Researcher: The target is the transcriptional regulator TrmB from Nitrosopumilus, or possibly one domain of it: MTSVGVQETIGSEYDSISNSIKLILKKFGTTENEFKVYRHLIKNGPQHANKVGKELKIYRTETYRLLKSLQQKGMVNIIFDKPSKFAAIDYAKALDHLINTQISRLNELRLVRDSLLK

The starting design is a 63-residue minibinder: HRYTRREIEEPIQFPYDEVKYEDEDLATRLKAAYSEEVAKLPDGPTAEQLDRAYDRALRRARQ

Where does it sit?

Modeller: On a site made of the target's helical residues R60, T61, E62, Y64, R65 and K68, and its loop residues Y59 and F80 to P83. All structures and binding effects here are computed, not measured.

Researcher: Binder V38, in helix 2, makes no lasting target contact. Is binding preserved in the V38A mutant?

Modeller: Yes, essentially preserved in the prediction. Alanine makes no lasting contact either, which probably explains it. The starting design remains the current lead.

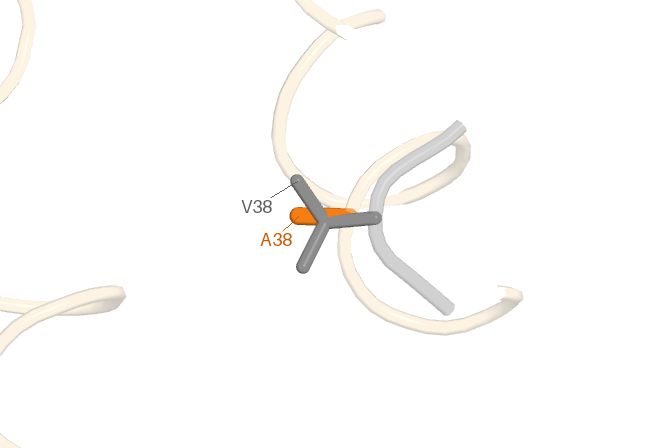
V38A is shown with the old side chain gray and the new one orange; target residues, blue in these close-ups, are too distant to appear here. Throughout, dashed lines are the polar contacts of just the one model drawn; the discussion ignores those that don't recur across predictions.

Researcher: In helix 1, F14 rests on target Y64, and E18 on target N50 and P83. Evaluate the effect of F14Y+E18D.

Modeller: Predicted affinity increases, making this the current lead. Y14 only grazes target Y64, and D18 keeps target P83. Binder D51 gains hydrogen bonds to target T61, while E10 loses its salt bridge to target K68. Helix 3 may seat better, though neither swap can be credited alone.

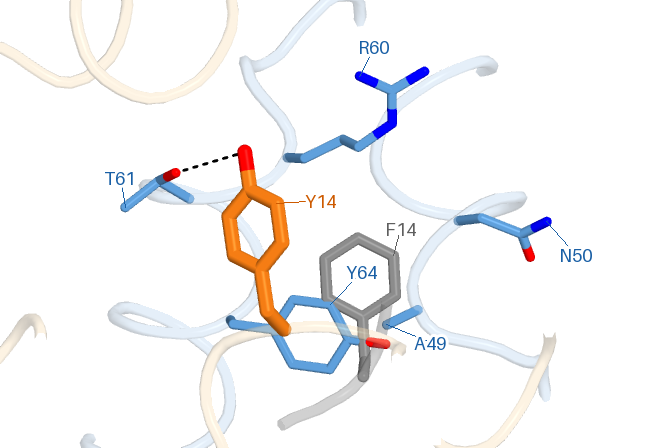
F14Y is shown with target N50, R60, T61 and Y64.

Researcher: Binder D18 now lies against target P83. Quick sanity check on D18W: gain, loss, or wash?

Modeller: A predicted loss. Tryptophan leans on target R60, the binder shifts, and its Y21 leaves target K82 and P83. The large ring probably cannot fit without displacing its neighbours.

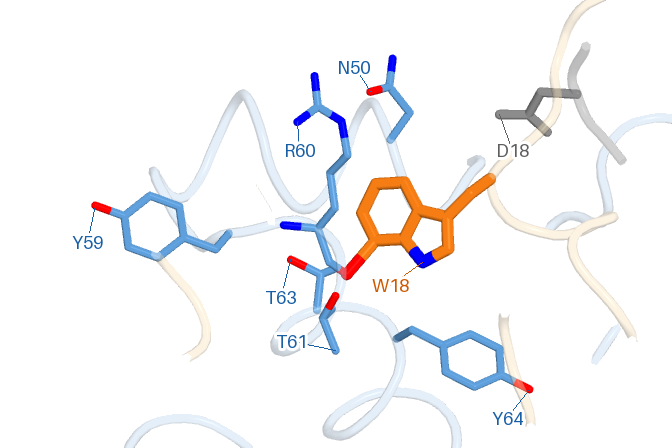
D18W is shown with target N50, R60 and Y64, the old binder overlaid on the new pose.

Researcher: Binder H1, in a loop, contacts target R65, and I12 in helix 1 brushes target Y64. What happens with H1Y+I12M?

Modeller: Binding is predicted to deteriorate. Y1 keeps target R65, but M12 has no stable contact and binder Q13 leaves target Y64. Looser packing there may contribute, though the swaps aren't separated.

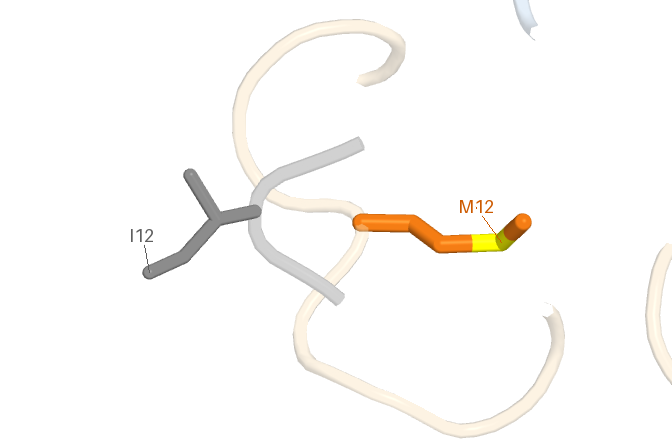
I12M is shown with no target residue close enough to draw.

Researcher: In helix 3, L50 touches target T61, while D51 sits against target Y59 and R60 and hydrogen-bonds to R60's backbone and to T61. L50P+D51E: keep or toss?

Modeller: Toss; modelled binding worsens. The binder moves, P50 hardly reaches target T61, and E51 forms a salt bridge with target R60 but lacks the T61 bonds. Proline may strain the helix, and glutamate may be too long for those bonds.

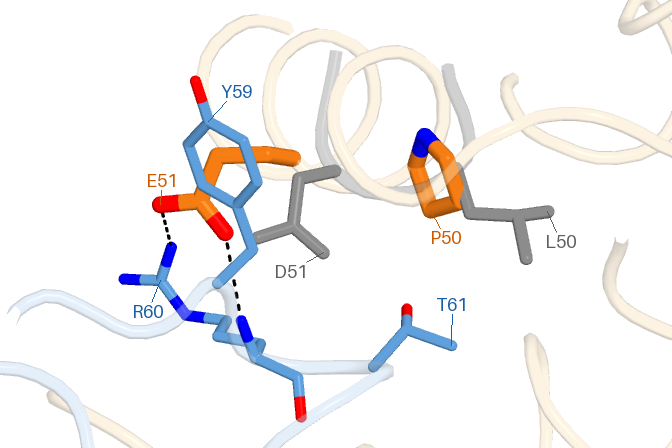
L50P+D51E is shown with target Y59, R60 and T61.

Researcher: Back to binder D18, beside target P83. Is binding preserved in the D18F mutant?

Modeller: No, it's predicted to be greatly reduced. Phenylalanine still meets target P83, but the pose changes, with binder Y21 losing that proline and Q13 losing target Y64. As with tryptophan, an aromatic ring seems a poor substitute for an acid near target R60.

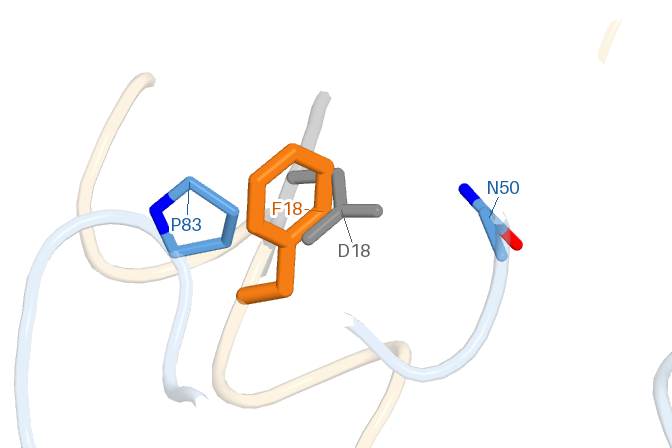
D18F is shown with target N50 and P83.

Researcher: Binder P15, in helix 1, rests on target Y64, and L50 on target T61. Evaluate P15M+L50H.

Modeller: Computed affinity decreases sharply, and no reliable placement emerges, so there are no new contacts to read. Either side chain might crowd the interface.

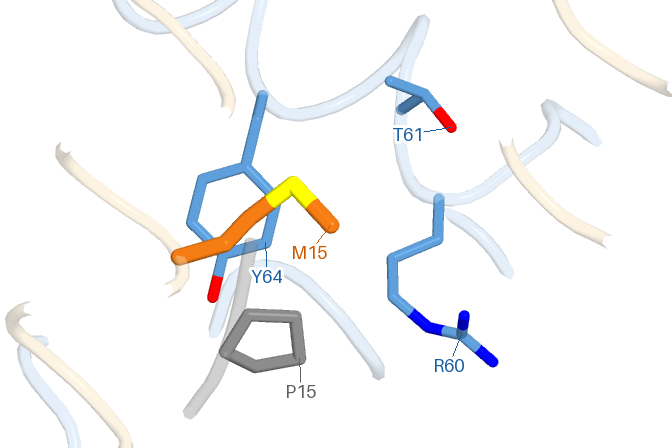
P15M is shown with target R60, T61 and Y64.

Researcher: Binder D18 touches target P83, and D55 in helix 3 forms a salt bridge with target R60. D18E+D55Q: gain, loss, or wash?

Modeller: A loss, as modelled. E18 takes over the bridge, Q55 has no lasting contact, and binder D51 loses its packing and backbone bond with target R60. Disturbing D51 may cost more than the new bridge returns.

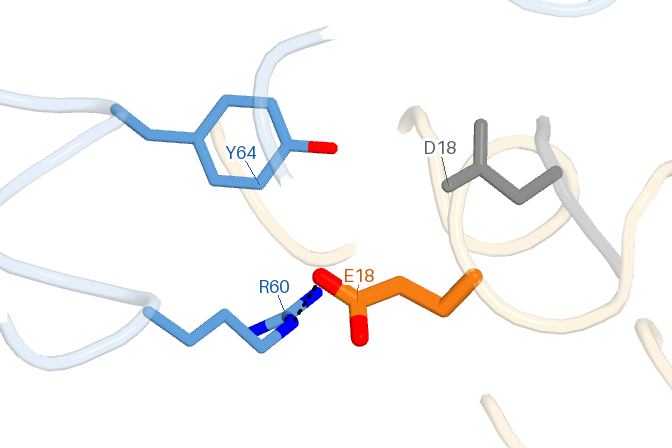
D18E is shown with target R60 and Y64, the old binder overlaid on the new pose.

Researcher: Binder Y21, in helix 1, lies on target K82 and P83, and D51 bonds to target R60 and T61. What happens with Y21Q+D51M?

Modeller: Predicted binding deteriorates severely, leaving the binder's position uncertain. Methionine cannot reproduce aspartate's hydrogen bonds, a plausible cause, although losing the tyrosine ring could matter too.

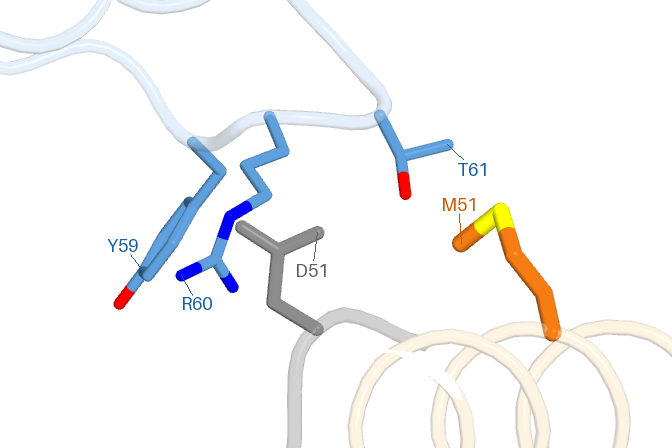
D51M is shown with target Y59, R60 and T61, the mutant overlaid on the earlier pose.

Researcher: Binder A47, in helix 3, sits against target Y59. A47Y: keep or toss?

Modeller: Toss; binding is expected to worsen greatly. Tyrosine reaches target K57, I58 and Y59, but the binder shifts, pulling its H1 off target R65 and Y3 off target T61. The original fit probably lacks room for the ring.

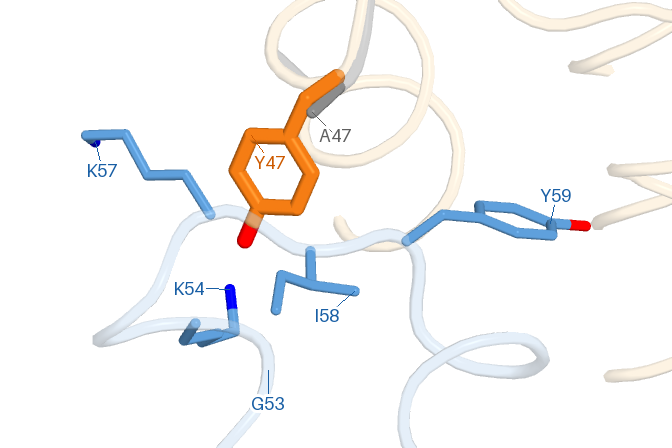
A47Y is shown with target K57, I58 and Y59, the old binder overlaid on the new pose.

Researcher: Binder P15 contacts target Y64. Is binding preserved with P15V?

Modeller: No, predicted binding is reduced. Valine just brushes target R60. Binder E10 regains its bridge to target K68, but E48 loses a hydrogen bond to target Y59, and D51 one to target T61's backbone. Valine's branching may fit awkwardly here.

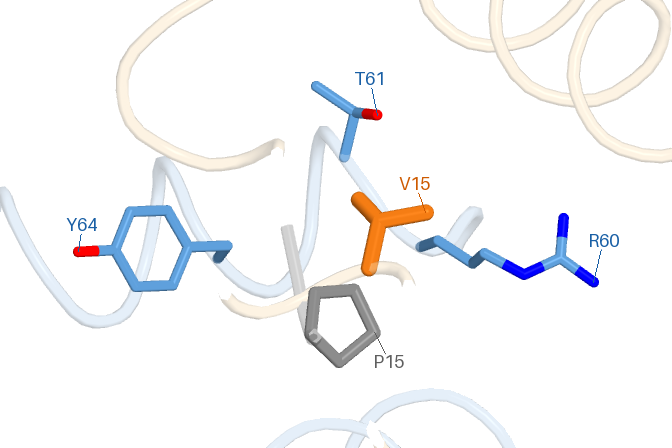
P15V is shown with target R60, T61 and Y64.

Researcher: Return to binder A47, against target Y59, and evaluate A47V.

Modeller: Modelled affinity decreases steeply, with no dependable docking arrangement. Together with the tyrosine result, this suggests that even modest extra bulk is too much at this position.

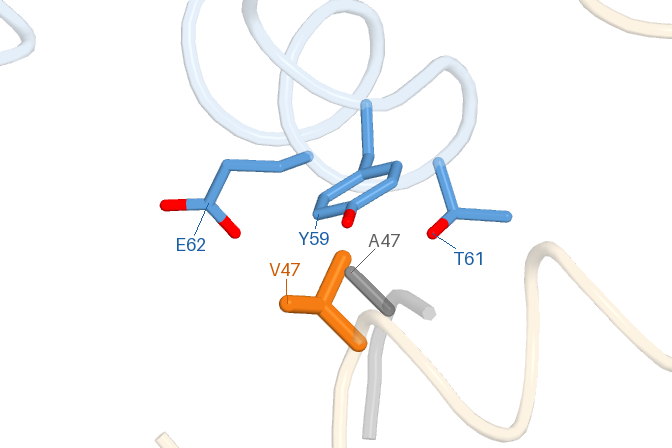
A47V is shown with target Y59, T61 and E62.

Researcher: Binder P15 still rests on target Y64. Quick check on P15A: gain, loss, or wash?

Modeller: A predicted gain, and it becomes the current lead. Alanine only skims target R60. Binder E10 bridges to target K68, while D55 loses its bridge to target R60. Valine also restores the K68 bridge, so alanine's small size and preference for helices are likelier explanations.

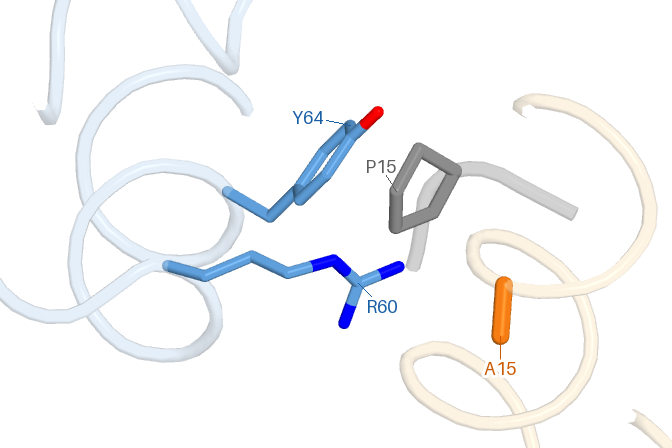
P15A is shown with target R60 and Y64.

Researcher: Binder Y14 now lies against target Y64, and Y34 in helix 2 grazes target R60 and T61. What happens with Y14F+Y34W?

Modeller: Binding is predicted to deteriorate sharply. F14 contacts target Y64 and F86, and W34 meets target T61. However, binder D18 loses the salt bridge it now has with target R60, and D51 its bond to target T61's backbone. The added packing apparently cannot replace those polar contacts.

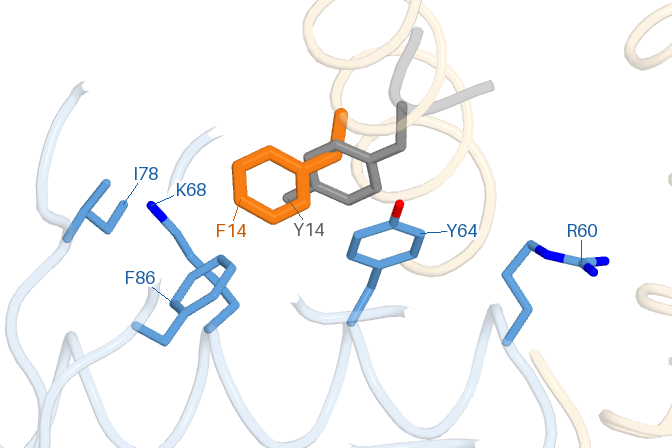
Y14F is shown with target Y64, K68 and F86.

Researcher: In helix 1, E10 forms a salt bridge with target K68, and P11 touches target T61. E10D+P11Q: keep or toss?

Modeller: Keep; computed binding improves, and this is now the current lead. D10 has no lasting contact, but Q11 keeps the packing on target T61 and hydrogen-bonds to its backbone. Binder Y3 gains a bond to target R65, and Y14 reaches target K68. Glutamine offers hydrogen bonding that proline lacks, which may help, though either swap could contribute.

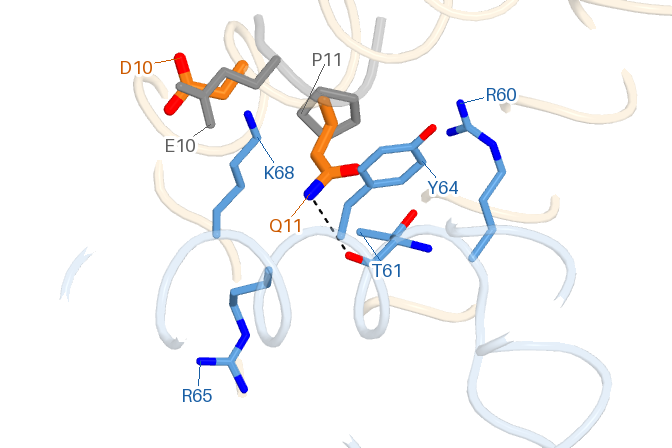
E10D+P11Q is shown with target T61, Y64, R65 and K68.

Researcher: Neither E22 in helix 1 nor V38 in helix 2 holds on to the target. Is binding preserved with E22Q+V38A?

Modeller: Yes, essentially preserved as modelled, so the current lead stays. Q22 brushes target P83 and A38 remains clear of the target. Both positions seem peripheral.

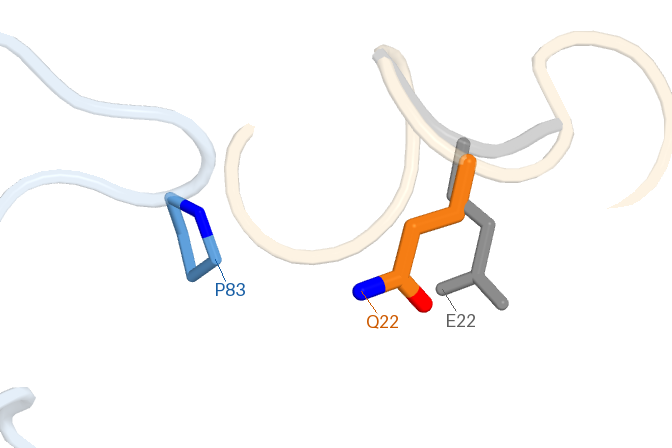
E22Q is shown with target P83.

Researcher: Binder H1 contacts target R65, while D18 bridges to target R60 and hydrogen-bonds to target Y64. Evaluate H1Q+D18E.

Modeller: No discernible effect on predicted affinity, and the current lead is unchanged. Q1 skims target E62 and R65, and E18 keeps both polar contacts. Either acid seems acceptable here, which hints that D55Q matters in the earlier pairing, although the surrounding sequence differs.

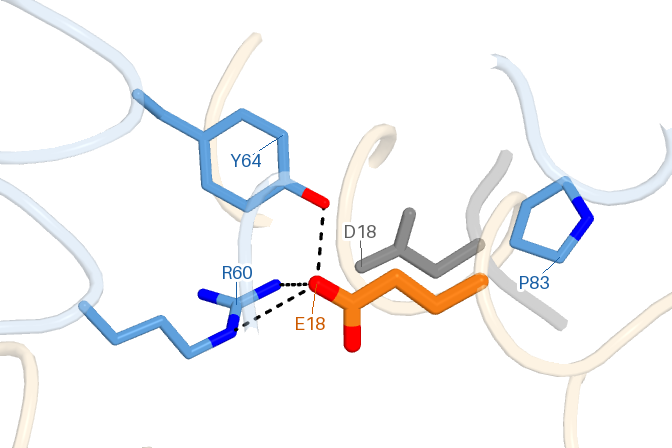
D18E is shown with target R60, Y64 and P83.

Researcher: Binder L50 rests against target T61. L50R: keep or toss?

Modeller: Toss; predicted binding worsens greatly, and the binder has no convincing placement. A long, positive side chain probably suits neither this close packing nor the neighbouring target R60.

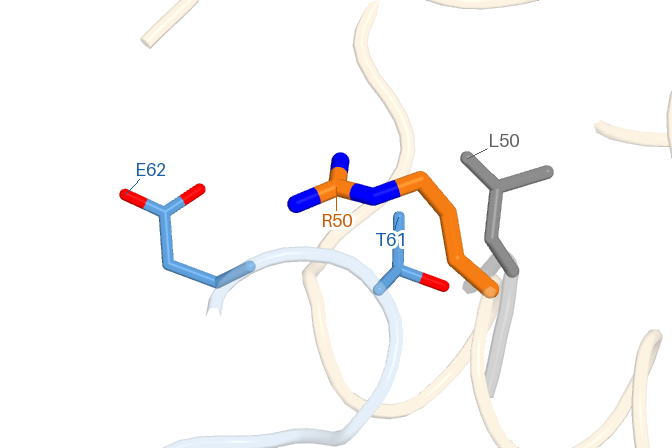
L50R is shown with target T61 and E62.

Researcher: Which design comes out best overall?

Modeller: The one carrying E10D+P11Q+F14Y+P15A+E18D, predicted to bind far better than the start, with a confidently modelled interface: HRYTRREIEDQIQYAYDDVKYEDEDLATRLKAAYSEEVAKLPDGPTAEQLDRAYDRALRRARQ

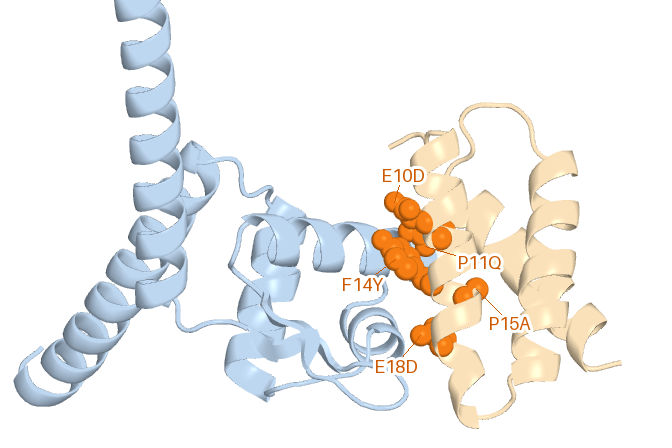
The whole final complex is shown with the target pale blue, the binder pale orange and the side chains that differ from the start as orange spheres.

Researcher: What does this target want from a binder?

Modeller: The predictions favor a close fit around target Y59, R60 and T61. Binder helix 3 supplies it with a small alanine at 47, a hydrophobic leucine at 50 and an aspartate at 51 that hydrogen-bonds to the target backbone. Binder E48 and Y54 add support at target Y59 and R60, respectively.

In helix 1, they favor alanine at 15 and an acid at 18, facing target R60 and Y64. Glutamine at 11, bonding to target T61, and tyrosine at 14, against target Y64 and K68, also feature, though each arrives with a partner swap. At the edges, binder Y3 engages target T61, E62 and R65, and Y21 covers target K82.

They disfavor extra bulk at binder position 47, aromatics at 18, valine at 15 and arginine at 50. Both pairs that replace D51 also fare worse. Added contacts seem to be a poor trade when they push the binder out of its pose.